This study asks what helps a nanobody (a single-domain antibody) grip an ANTAR domain-containing protein from Geodermatophilaceae. The starting design is an ordinary nanobody framework with three variable loops, CDR1 to CDR3, that could meet the target. How it sits is unsettled: its model gives no dependable placement, so no starting contact can be trusted. Each step tries swaps on the parent sequence, the best design so far. Structures and outcomes alike are computed, not measured in a laboratory. Residues are numbered straight along each chain, not by an antibody scheme.

Target: MESSKRWVVTSDGHRDLAQVAADLTVRGFTTEQLLDQIGVVIGTAPDDALGRLRKVSGVADVSPETQIDIGPPDAPTTW

Starting nanobody: QVQLVESGGGVVQAGGSLRLSCAASGSTFSMYVVAWYRQAPGNVRRLVAAILVRYGLTNYEDSVRGRFTISRDNAENTVSLQMNSLKPEDTAIYYCNVRDTSPHRDGGYDSWGQGTQVTVSS

Structure prediction before any mutation:
């Protein structure tokens, strides 16, 4: 059983995103999506990995995923 | 499968502004990532700006950062690209790209618009 949270990792845009994701994996991150167009990696890691993830070269930010959308996750929302 | 309607292209003097819009019809479509690309003659199509719609996270090509703004219209299920301080090197066909990949699905569809010409004269 994993005690992991989902994180949104924002790249600074200076490295190949796949390389950033590989370095995150070394530090306890499991990649779920690699969003090249945005420079974002979405995945899971335990809370105690957070500091190490932020130190990966090319990482600009590591933030928790927003838990709740208004309505179903797969449906468009009125914005 | 989804129809994208682009608008806002045209001819403008250097230093001017244009606002491109991309609208999706067939509203069961989830706008997960929306991007604008551009292609000048003889060049490859290159990313200009993108937005991860759910979280509002944006990305810009370095040459347009600070001049172009991608945003979502809350009322219209549209995404816009505001282009300010336009330069002749911004001249290109601009394409809207929409990805309908939920966060938990492998793969997904992306849809392209037909393109809209932006011409910046000096």
């Amino acid at each position: 059983m994993e005690s992991s949270k989902r994180w949104v990792v924002t790249s600074d845009g200076h490295r190949d995103l796949a390389q950033v994701a590989a370095d995150l994996t070394v530090r306890g991150f499991t990649t779920e999506q690699l969003l090249d167009q945005i420079g974002v990696v979405i995945g899971t890691a335990p809370d105690d990995a957070l500091g190490r993830l932020r130190k990966v070269s090319g990482v600009a930010d590591v933030s928790p995923e927003t838990q709740i959308d208004i309505g179903p996750p797969d449906a468009p929302t009125t914005w | 499968q989804v129809q994208l309607v682009e608008s806002g292209g045209g001819v403008v003097q250097a230093g001017g502004s244009l606002r491109l819009s991309c609208a999706a019809s067939g509203s069961t479509f989830s706008m997960y990532v929306v991007a604008w690309y551009r292609q000048a003659p003889g060049n490859v199509r290159r990313l200009v700006a993108a937005i991860l719609v759910r979280y509002g996270l944006t990305n810009y090509e370095d040459s347009v950062r600070g001049r172009f703004t991608i945003s979502r219209d809350n009322a219209e299920n549209t995404v816009s690209l505001q282009m300010n301080s336009l330069k002749p090197e911004d001249t290109a066909i601009y394409y809207c790209n929409v990805r309908d990949t939920s966060p938990h699905r492998d793969g997904g569809y992306d849809s392209w618009g037909q393109g809209t010409q932006v011409t910046v004269s000096s």

## Step 1: positions 30 and 59

What happens when Ser30 to Leu in CDR1 is combined with Asn59 to Arg in CDR2?

The pair is predicted to boost binding, and both swaps join the parent sequence. The old contacts are unknown. In the new model, Arg59 hydrogen-bonds to the backbone of target Asp36 and Gln37 and rests against target Ile38, while Leu30 has no lasting contact. Arginine's long, polar side chain probably suits this exposed backbone, though the swaps are not tested apart.

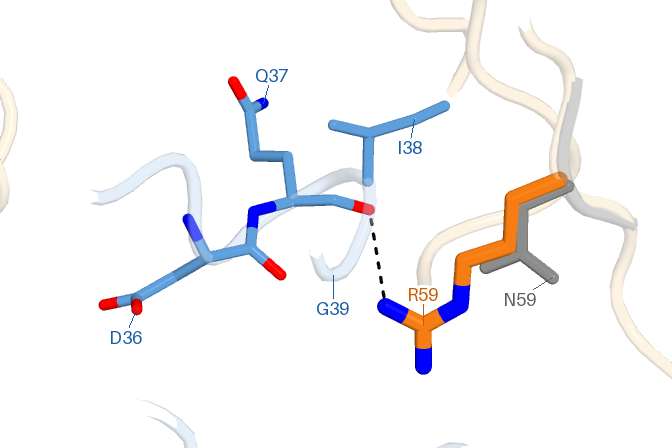
Asn59 to Arg on the binder, old side chain gray and new one orange, near target residues Asp36, Gln37, Ile38 and Gly39 in blue. Each close-up shows one of several predicted models, with close polar atoms joined by dashes; the text counts only contacts that most of the models share.

## Step 2: positions 51 and 105

Can CDR2 take Ile51 to Arg while CDR3 takes Arg105 to Gln?

Together they are predicted to diminish binding sharply, so the parent sequence stands. Ile51 only grazes target Ile38, and Arg105 makes no stable contact. With both changed, the model loses its dependable placement. A charged residue may sit poorly beside greasy Ile38, but the pairing leaves the blame open.

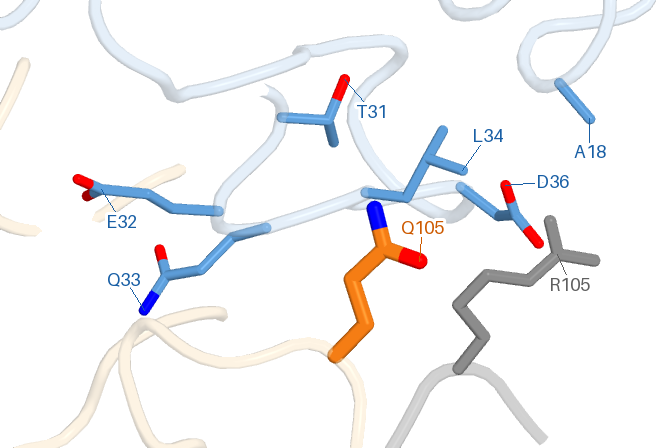
Arg105 to Gln on the binder, with nearby target residues including Glu32, Gln33 and Asp36.

## Step 3: positions 59 and 105

What if Arg59 to Asn restores the starting residue in CDR2, alongside Arg105 to Thr in CDR3?

Binding is predicted to diminish, and neither swap is kept. Arg59 had been bonding to the backbone of target Asp36 and Gln37 and lying against Ile38; the variant has no reliable pose in which to look for replacements. Asparagine is shorter and uncharged, so it probably cannot do the same job. Arg105 had no lasting contact to lose.

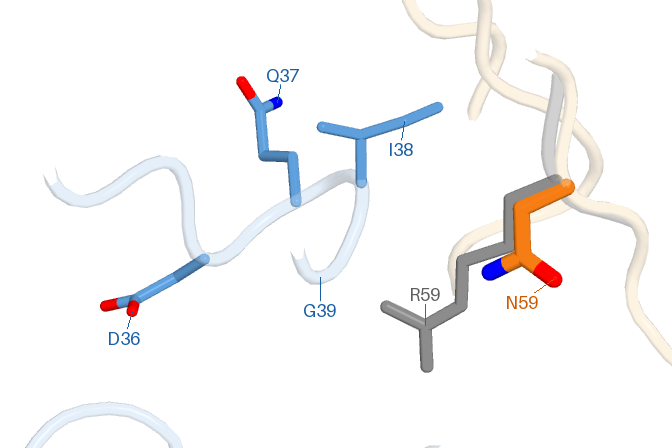
Arg59 to Asn on the binder, near target residues Asp36, Gln37, Ile38 and Gly39.

## Step 4: positions 57 and 105

How does the interface respond to Leu57 to Ser in CDR2 with Arg105 to Gly in CDR3?

The response is predicted to be a large loss: the two swaps strongly diminish binding and are dropped. Leu57 lightly touches target Val8, Thr10, Ile38 and Val40, while Arg105 again touches nothing steadily. The variant's placement cannot be trusted. Small, polar serine is probably a poor match for this mostly greasy patch, though its partner may contribute.

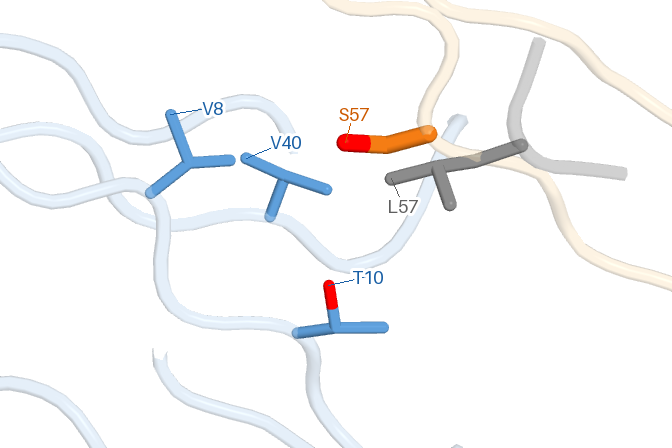
Leu57 to Ser on the binder, near target residues Val8, Thr10 and Val40.

## Step 5: positions 56 and 102

Does it matter if Gly56 to Asn in CDR2 and Ser102 to Thr in CDR3 are made together?

Hardly: the pair is predicted to leave binding about level, and the parent sequence is retained. The binder shifts somewhat on the target. Gly56 had skimmed target Trp79, a touch Asn56 does not hold, while residue 102 grazes target Gln33 before and after. Contacts this slight probably carry little weight.

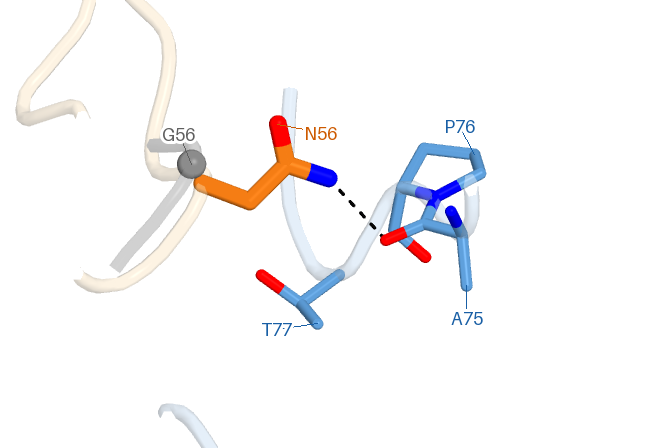
Gly56 to Asn on the binder, near target residues Ala75, Pro76 and Thr77.

## Step 6: positions 56 and 102

And if the same two positions take bulkier residues, Gly56 to Leu and Ser102 to His?

Once more, binding is predicted to stay roughly the same, and the swaps are not carried forward. Leu56 still only skims target Trp79, and His102 still only grazes target Gln33. The added bulk evidently finds no firm new contact at either place.

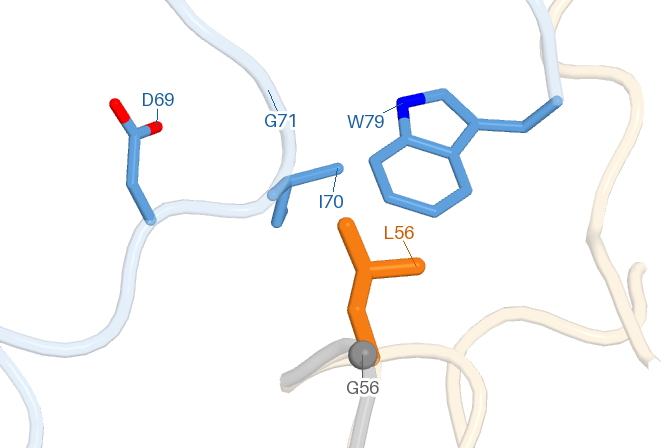
Gly56 to Leu on the binder, near target residues Asp69, Ile70, Gly71 and Trp79.

## Step 7: positions 55 and 105

What does the interface make of Tyr55 to Leu in CDR2 with Arg105 to Met in CDR3?

This combination is predicted to boost binding, and both swaps enter the parent sequence. Tyr55 had lain against target Val8, Ile42, Glu65 and Ile68 and hydrogen-bonded to Glu65; Leu55 keeps only the contact with Glu65. Neighboring Arg54 gains a hydrogen bond to target Gln33 but comes near Arg6, which has the same charge. Residue 105 stays out of steady contact. The contacts alone do not explain the gain.

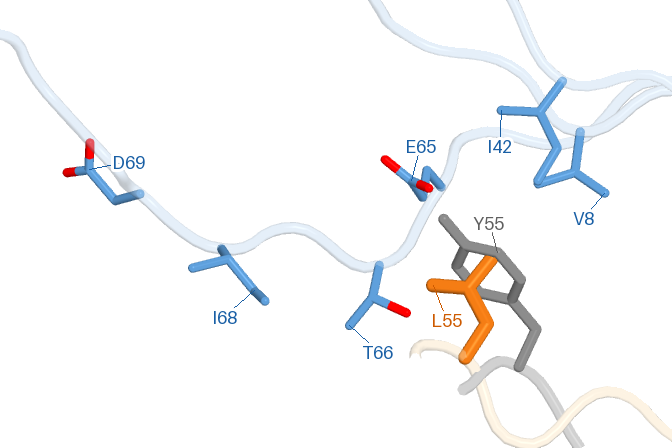
Tyr55 to Leu on the binder, with nearby target residues including Val8, Ile42, Glu65 and Ile68.

## Step 8: positions 28 and 52

Can Thr28 to Ser in CDR1 and Leu52 to Tyr in CDR2 improve matters?

They are predicted to boost binding, and both are carried forward. Leu52 had rested on target Leu35 and Ile38. Tyr52 lies against Gln33, Leu35 and Ile42 and hydrogen-bonds to Gln33. Tyrosine's mix of aromatic surface and polar group plausibly suits this mixed patch. Met31 and Thr101 also gain backbone hydrogen bonds, to target Gln33 and Leu34, while Arg54 loses its bond to Gln33 and Arg59 its bond at Asp36. Residue 28 has no stable contact either way.

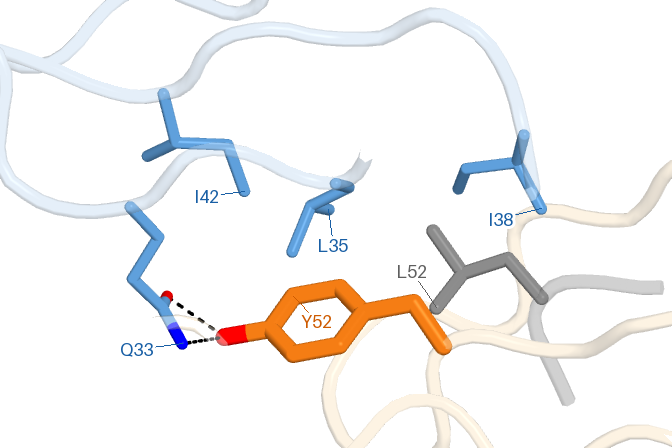
Leu52 to Tyr on the binder, near target residues Gln33, Leu35, Ile38 and Ile42.

## Step 9: positions 55 and 59

What follows from Leu55 to Ile and Arg59 to Glu, both in CDR2?

A large setback: the pair is predicted to diminish binding severely, and the parent sequence is unchanged. Leu55 had rested on target Glu65 and Ile68, and Arg59 had held the backbone of Gln37 and lain on Ile38. The variant has no trustworthy pose. Glutamate reverses arginine's charge near target Asp36, so repulsion may contribute.

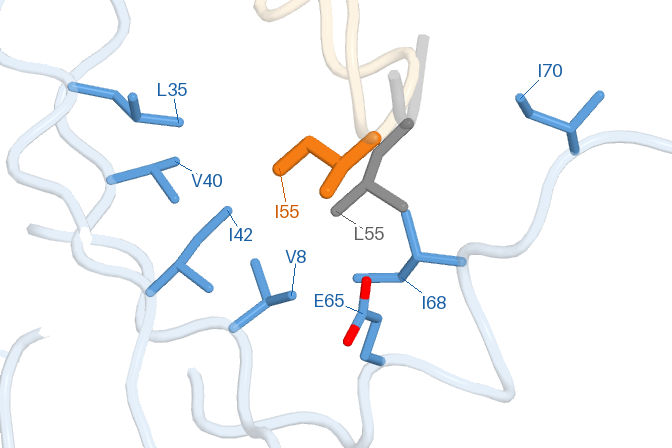
Leu55 to Ile on the binder, with nearby target residues including Ile42, Glu65 and Ile68.

## Step 10: positions 99 and 102

How well does CDR3 tolerate Arg99 to Asn together with Ser102 to Ile?

Not well: they are predicted to diminish binding, and both are discarded. Arg99 forms a salt bridge with target Asp36 and lies on Gln37; Asn99 keeps only the second contact. Losing that charge pairing is a likely factor. Residue 102 moves from grazing target Leu34 to grazing Glu32. Elsewhere, Val33 meets target Ile38, but Met31 loses its backbone bond to Gln33.

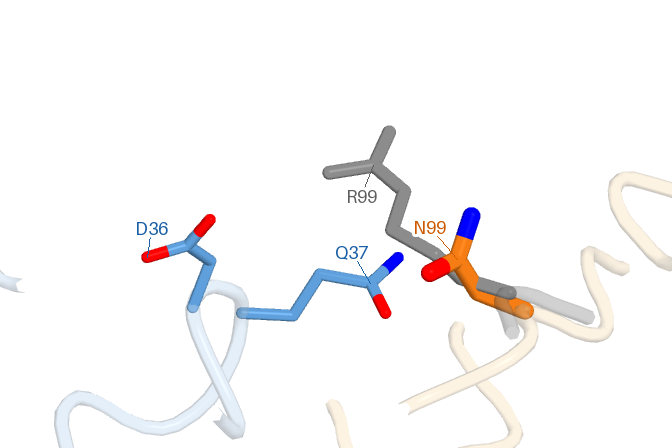
Arg99 to Asn on the binder, near target residues Asp36 and Gln37.

## Step 11: positions 33 and 55

Do two modest changes, Val33 to Leu in CDR1 and Leu55 to Met in CDR2, keep the interface intact?

They are predicted to diminish binding greatly, so the parent sequence holds. Val33 rests on target Leu35 and Gln37, and Leu55 on Glu65 and Ile68. The variant's pose is unreliable. All four side chains are greasy, so polarity is no explanation; leucine's extra size at 33 might crowd the fit, but that is uncertain.

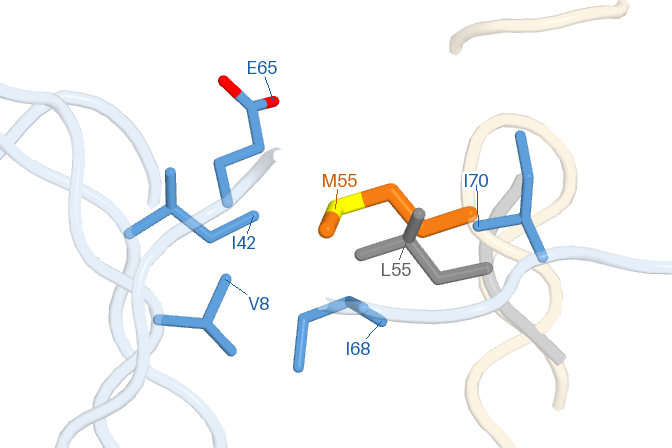
Leu55 to Met on the binder, with nearby target residues including Ile42, Glu65 and Ile68.

## Step 12: positions 52 and 102

What if Tyr52 to Arg in CDR2 joins Ser102 to Ile in CDR3?

Binding is predicted to diminish by a wide margin, and neither swap survives. Tyr52 had bonded to target Gln33 and rested on Gln33, Leu35 and Ile42, whereas Ser102 merely grazed Leu34. No dependable placement remains. Arginine's charge probably sits badly against Leu35 and Ile42.

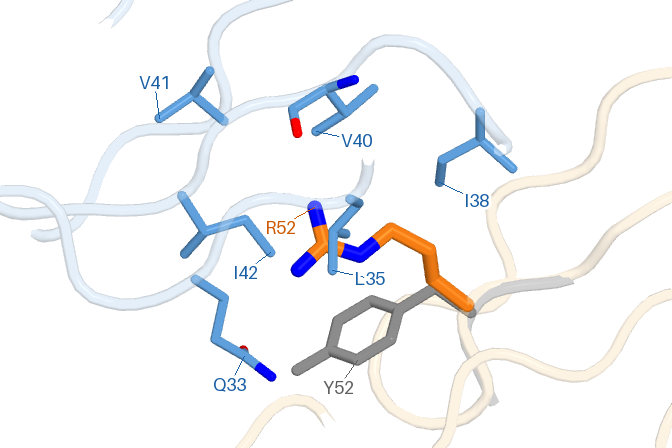
Tyr52 to Arg on the binder, with nearby target residues including Gln33, Leu35 and Ile42.

## Step 13: positions 54 and 99

What becomes of two charged contacts under Arg54 to Ser in CDR2 and Arg99 to Pro in CDR3?

The double swap is predicted to diminish binding, and the parent sequence stays. Arg54 had a salt bridge with target Glu65, despite lying near like-charged Arg6; Ser54 just skims Glu65 and Ile68. Arg99 had a salt bridge with Asp36; Pro99 only rests on Gln37. Losing both charge pairings is a plausible cause. The binder also shifts, bringing Met31 against target Trp79 but breaking Tyr37's hydrogen bond to Gln37.

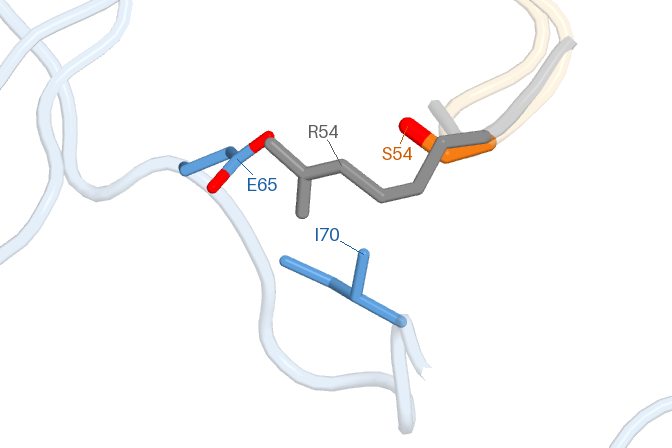
Arg54 to Ser on the binder, near target residues Glu65 and Ile70.

## Step 14: positions 31 and 52

Can the site manage with Met31 to Asn in CDR1 and Tyr52 to Val in CDR2?

Apparently not: the pair is predicted to diminish binding heavily, and it is set aside. Met31 had used its backbone to bond with target Gln33. Tyr52 had bonded to Gln33 too, and covered Leu35 and Ile42. The new pose is undependable. Valine is smaller than tyrosine and lacks its polar group, which may account for part of the loss.

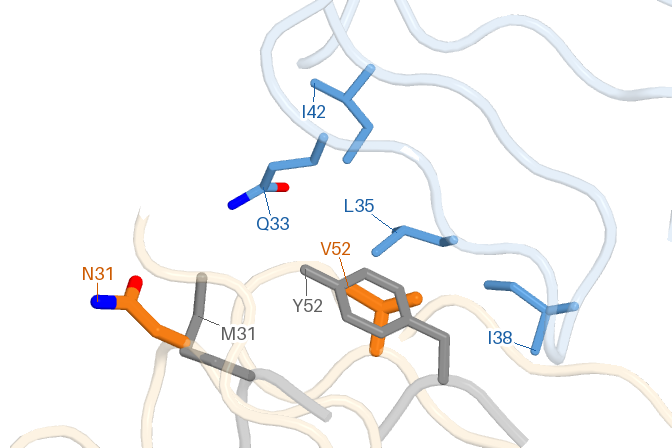
Met31 to Asn and Tyr52 to Val on the binder, near target residues Gln33, Leu35, Ile38 and Ile42.

## Step 15: positions 104 and 108

Do His104 to Pro and Gly108 to Gln, both in CDR3, make a difference?

Yes: they are predicted to boost binding, and both become part of the parent sequence. Yet neither position has lasting target contact before or after. Val33 reaches target Ile38 but leaves Leu35, Met31 loses its backbone bond to Gln33, and Tyr52 no longer rests on Gln33. These contacts do not explain the improvement.

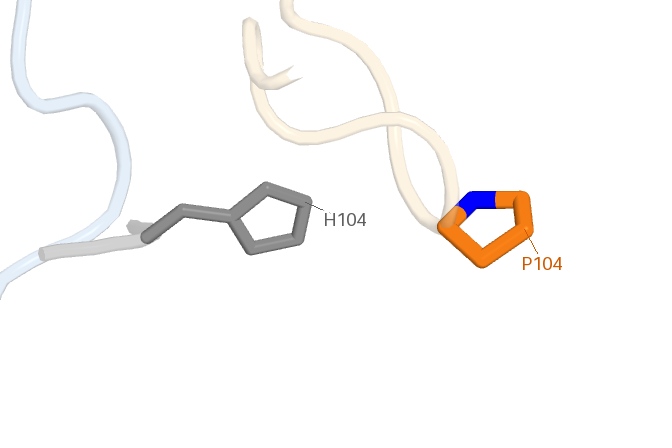
His104 to Pro on the binder, with no target residue close enough to be drawn.

## Step 16: positions 58 and 103

What is the effect of Thr58 to Ile in CDR2 and Pro103 to Leu in CDR3?

The two are predicted to diminish binding and are left out. Thr58 had grazed target Ile38, and Ile58 has no stable contact; residue 103 has none in either version. So small a change at the surface does not account for the result.

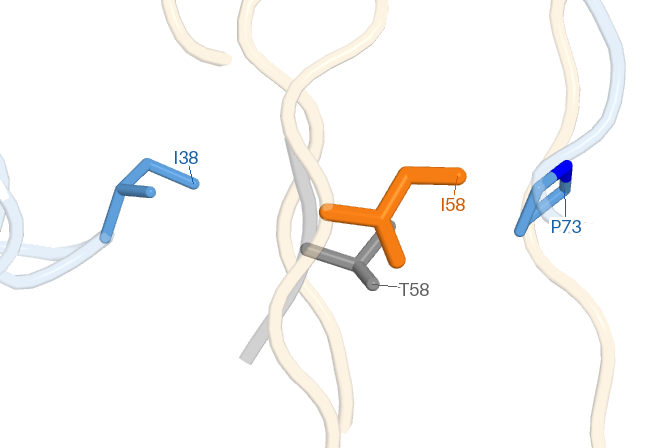
Thr58 to Ile on the binder, near target residues Ile38 and Pro73.

## Step 17: positions 103 and 106

How does CDR3 fare with Pro103 to Leu and Asp106 to Ser?

Poorly: a large drop is expected, with the pair predicted to diminish binding far below the parent sequence, which remains in place. Neither position steadily meets the target before or after. Thr101 even gains a hydrogen bond to target Gln33, so the listed contacts leave the loss unexplained.

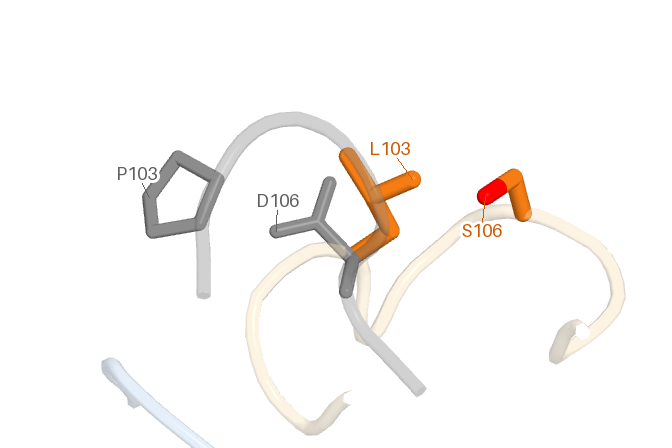
Pro103 to Leu and Asp106 to Ser on the binder, with no target residue close enough to be drawn.

## Step 18: positions 50 and 99

What do Ala50 to Pro in CDR2 and Arg99 to Trp in CDR3 do to the contacts around target Gln37?

They are predicted to diminish binding markedly, and neither is adopted. Pro50 lies more firmly on target Gln37 and Ile38 than Ala50 did, and Trp99 still rests on Gln37, as Arg99 had. But the binder shifts, and Tyr37 and Asn97 both lose hydrogen bonds to Gln37. Those lost polar contacts may outweigh the added surface.

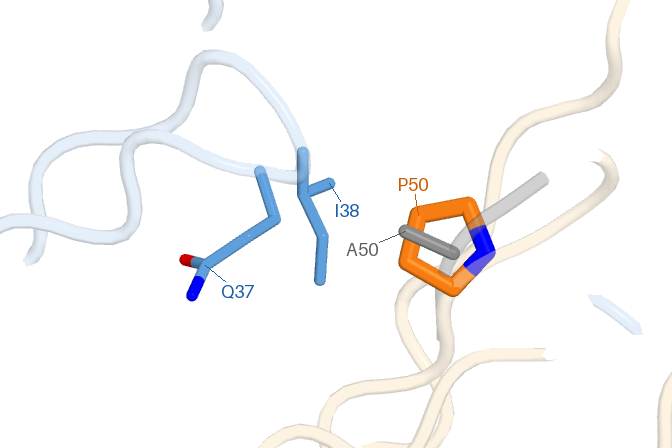
Ala50 to Pro on the binder, near target residues Gln37 and Ile38.

## Step 19: positions 55 and 58

Can CDR2 accept Leu55 to Lys along with Thr58 to Met?

The pair is predicted to diminish binding drastically, and the parent sequence is kept. Leu55 had rested on target Glu65; Lys55 instead hydrogen-bonds to Ser63. Residue 58 grazes Ile38 in both versions. The pose shifts: Arg54 bonds to the backbone of Glu65, but Tyr52 trades Leu35 and Ile42 for Val40. Losing greasy contact there may cost more than the new polar bonds return.

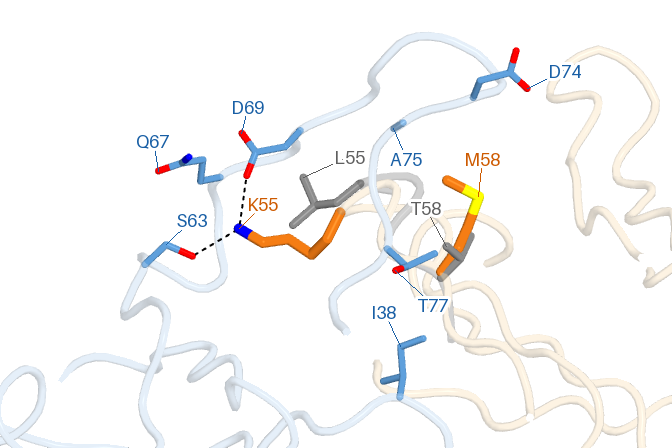
Leu55 to Lys and Thr58 to Met on the binder, with nearby target residues including Ile38, Ser63 and Asp69.

## The best design and what the target favors

The best design is the parent sequence from step 15. It carries Ser28, Leu30, Tyr52, Leu55, Arg59, Met105, Pro104 and Gln108, and is predicted to bind far better than the starting nanobody, with a confidently modelled interface.

Final nanobody: QVQLVESGGGVVQAGGSLRLSCAASGSSFLMYVVAWYRQAPGNVRRLVAAIYVRLGLTRYEDSVRGRFTISRDNAENTVSLQMNSLKPEDTAIYYCNVRDTSPPMDGQYDSWGQGTQVTVSS

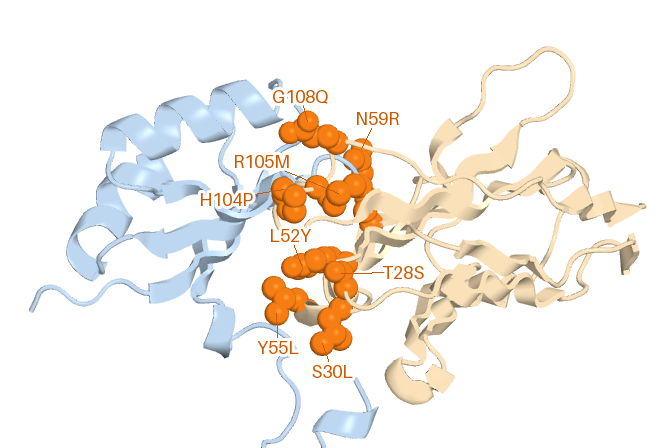
The whole final complex, with the target pale blue, the binder pale orange, and the side chains that differ from the start shown as orange spheres.

The predictions favor a CDR2-centered grip. At 59, they favor a long, positive arginine that reaches the backbone of target Gln37 and lies on Ile38; asparagine and glutamate both appear in losing pairs. At 52, tyrosine suits target Leu35 and Ile42 better than the leucine, arginine or valine tried. Leucine is favored at 55, beside Glu65, over tyrosine, isoleucine, methionine or lysine, though the contacts do not fully say why. Greasy residues at 51 and 57 also look worth keeping.

Around this core, Arg54 pairs with target Glu65, while Arg99 rests on Gln37. Tyr37 and Asn97 add hydrogen bonds to Gln37, and Val33 lies against Gln37 and Ile38. The predictions advise against removing the charge at 54 or 99, placing charge at 51 or 52, or enlarging Val33. Position 56, near Trp79, seems tolerant, as does 102 for threonine or histidine, though isoleucine at 102 appears only in losing pairs.

Contact is not everything. Pro104 and Gln108 arrive with a gain, and Pro103 to Leu appears in two losses, without steady target contact at any of these positions. Because every step changes two residues, these preferences remain provisional until each swap is tested alone.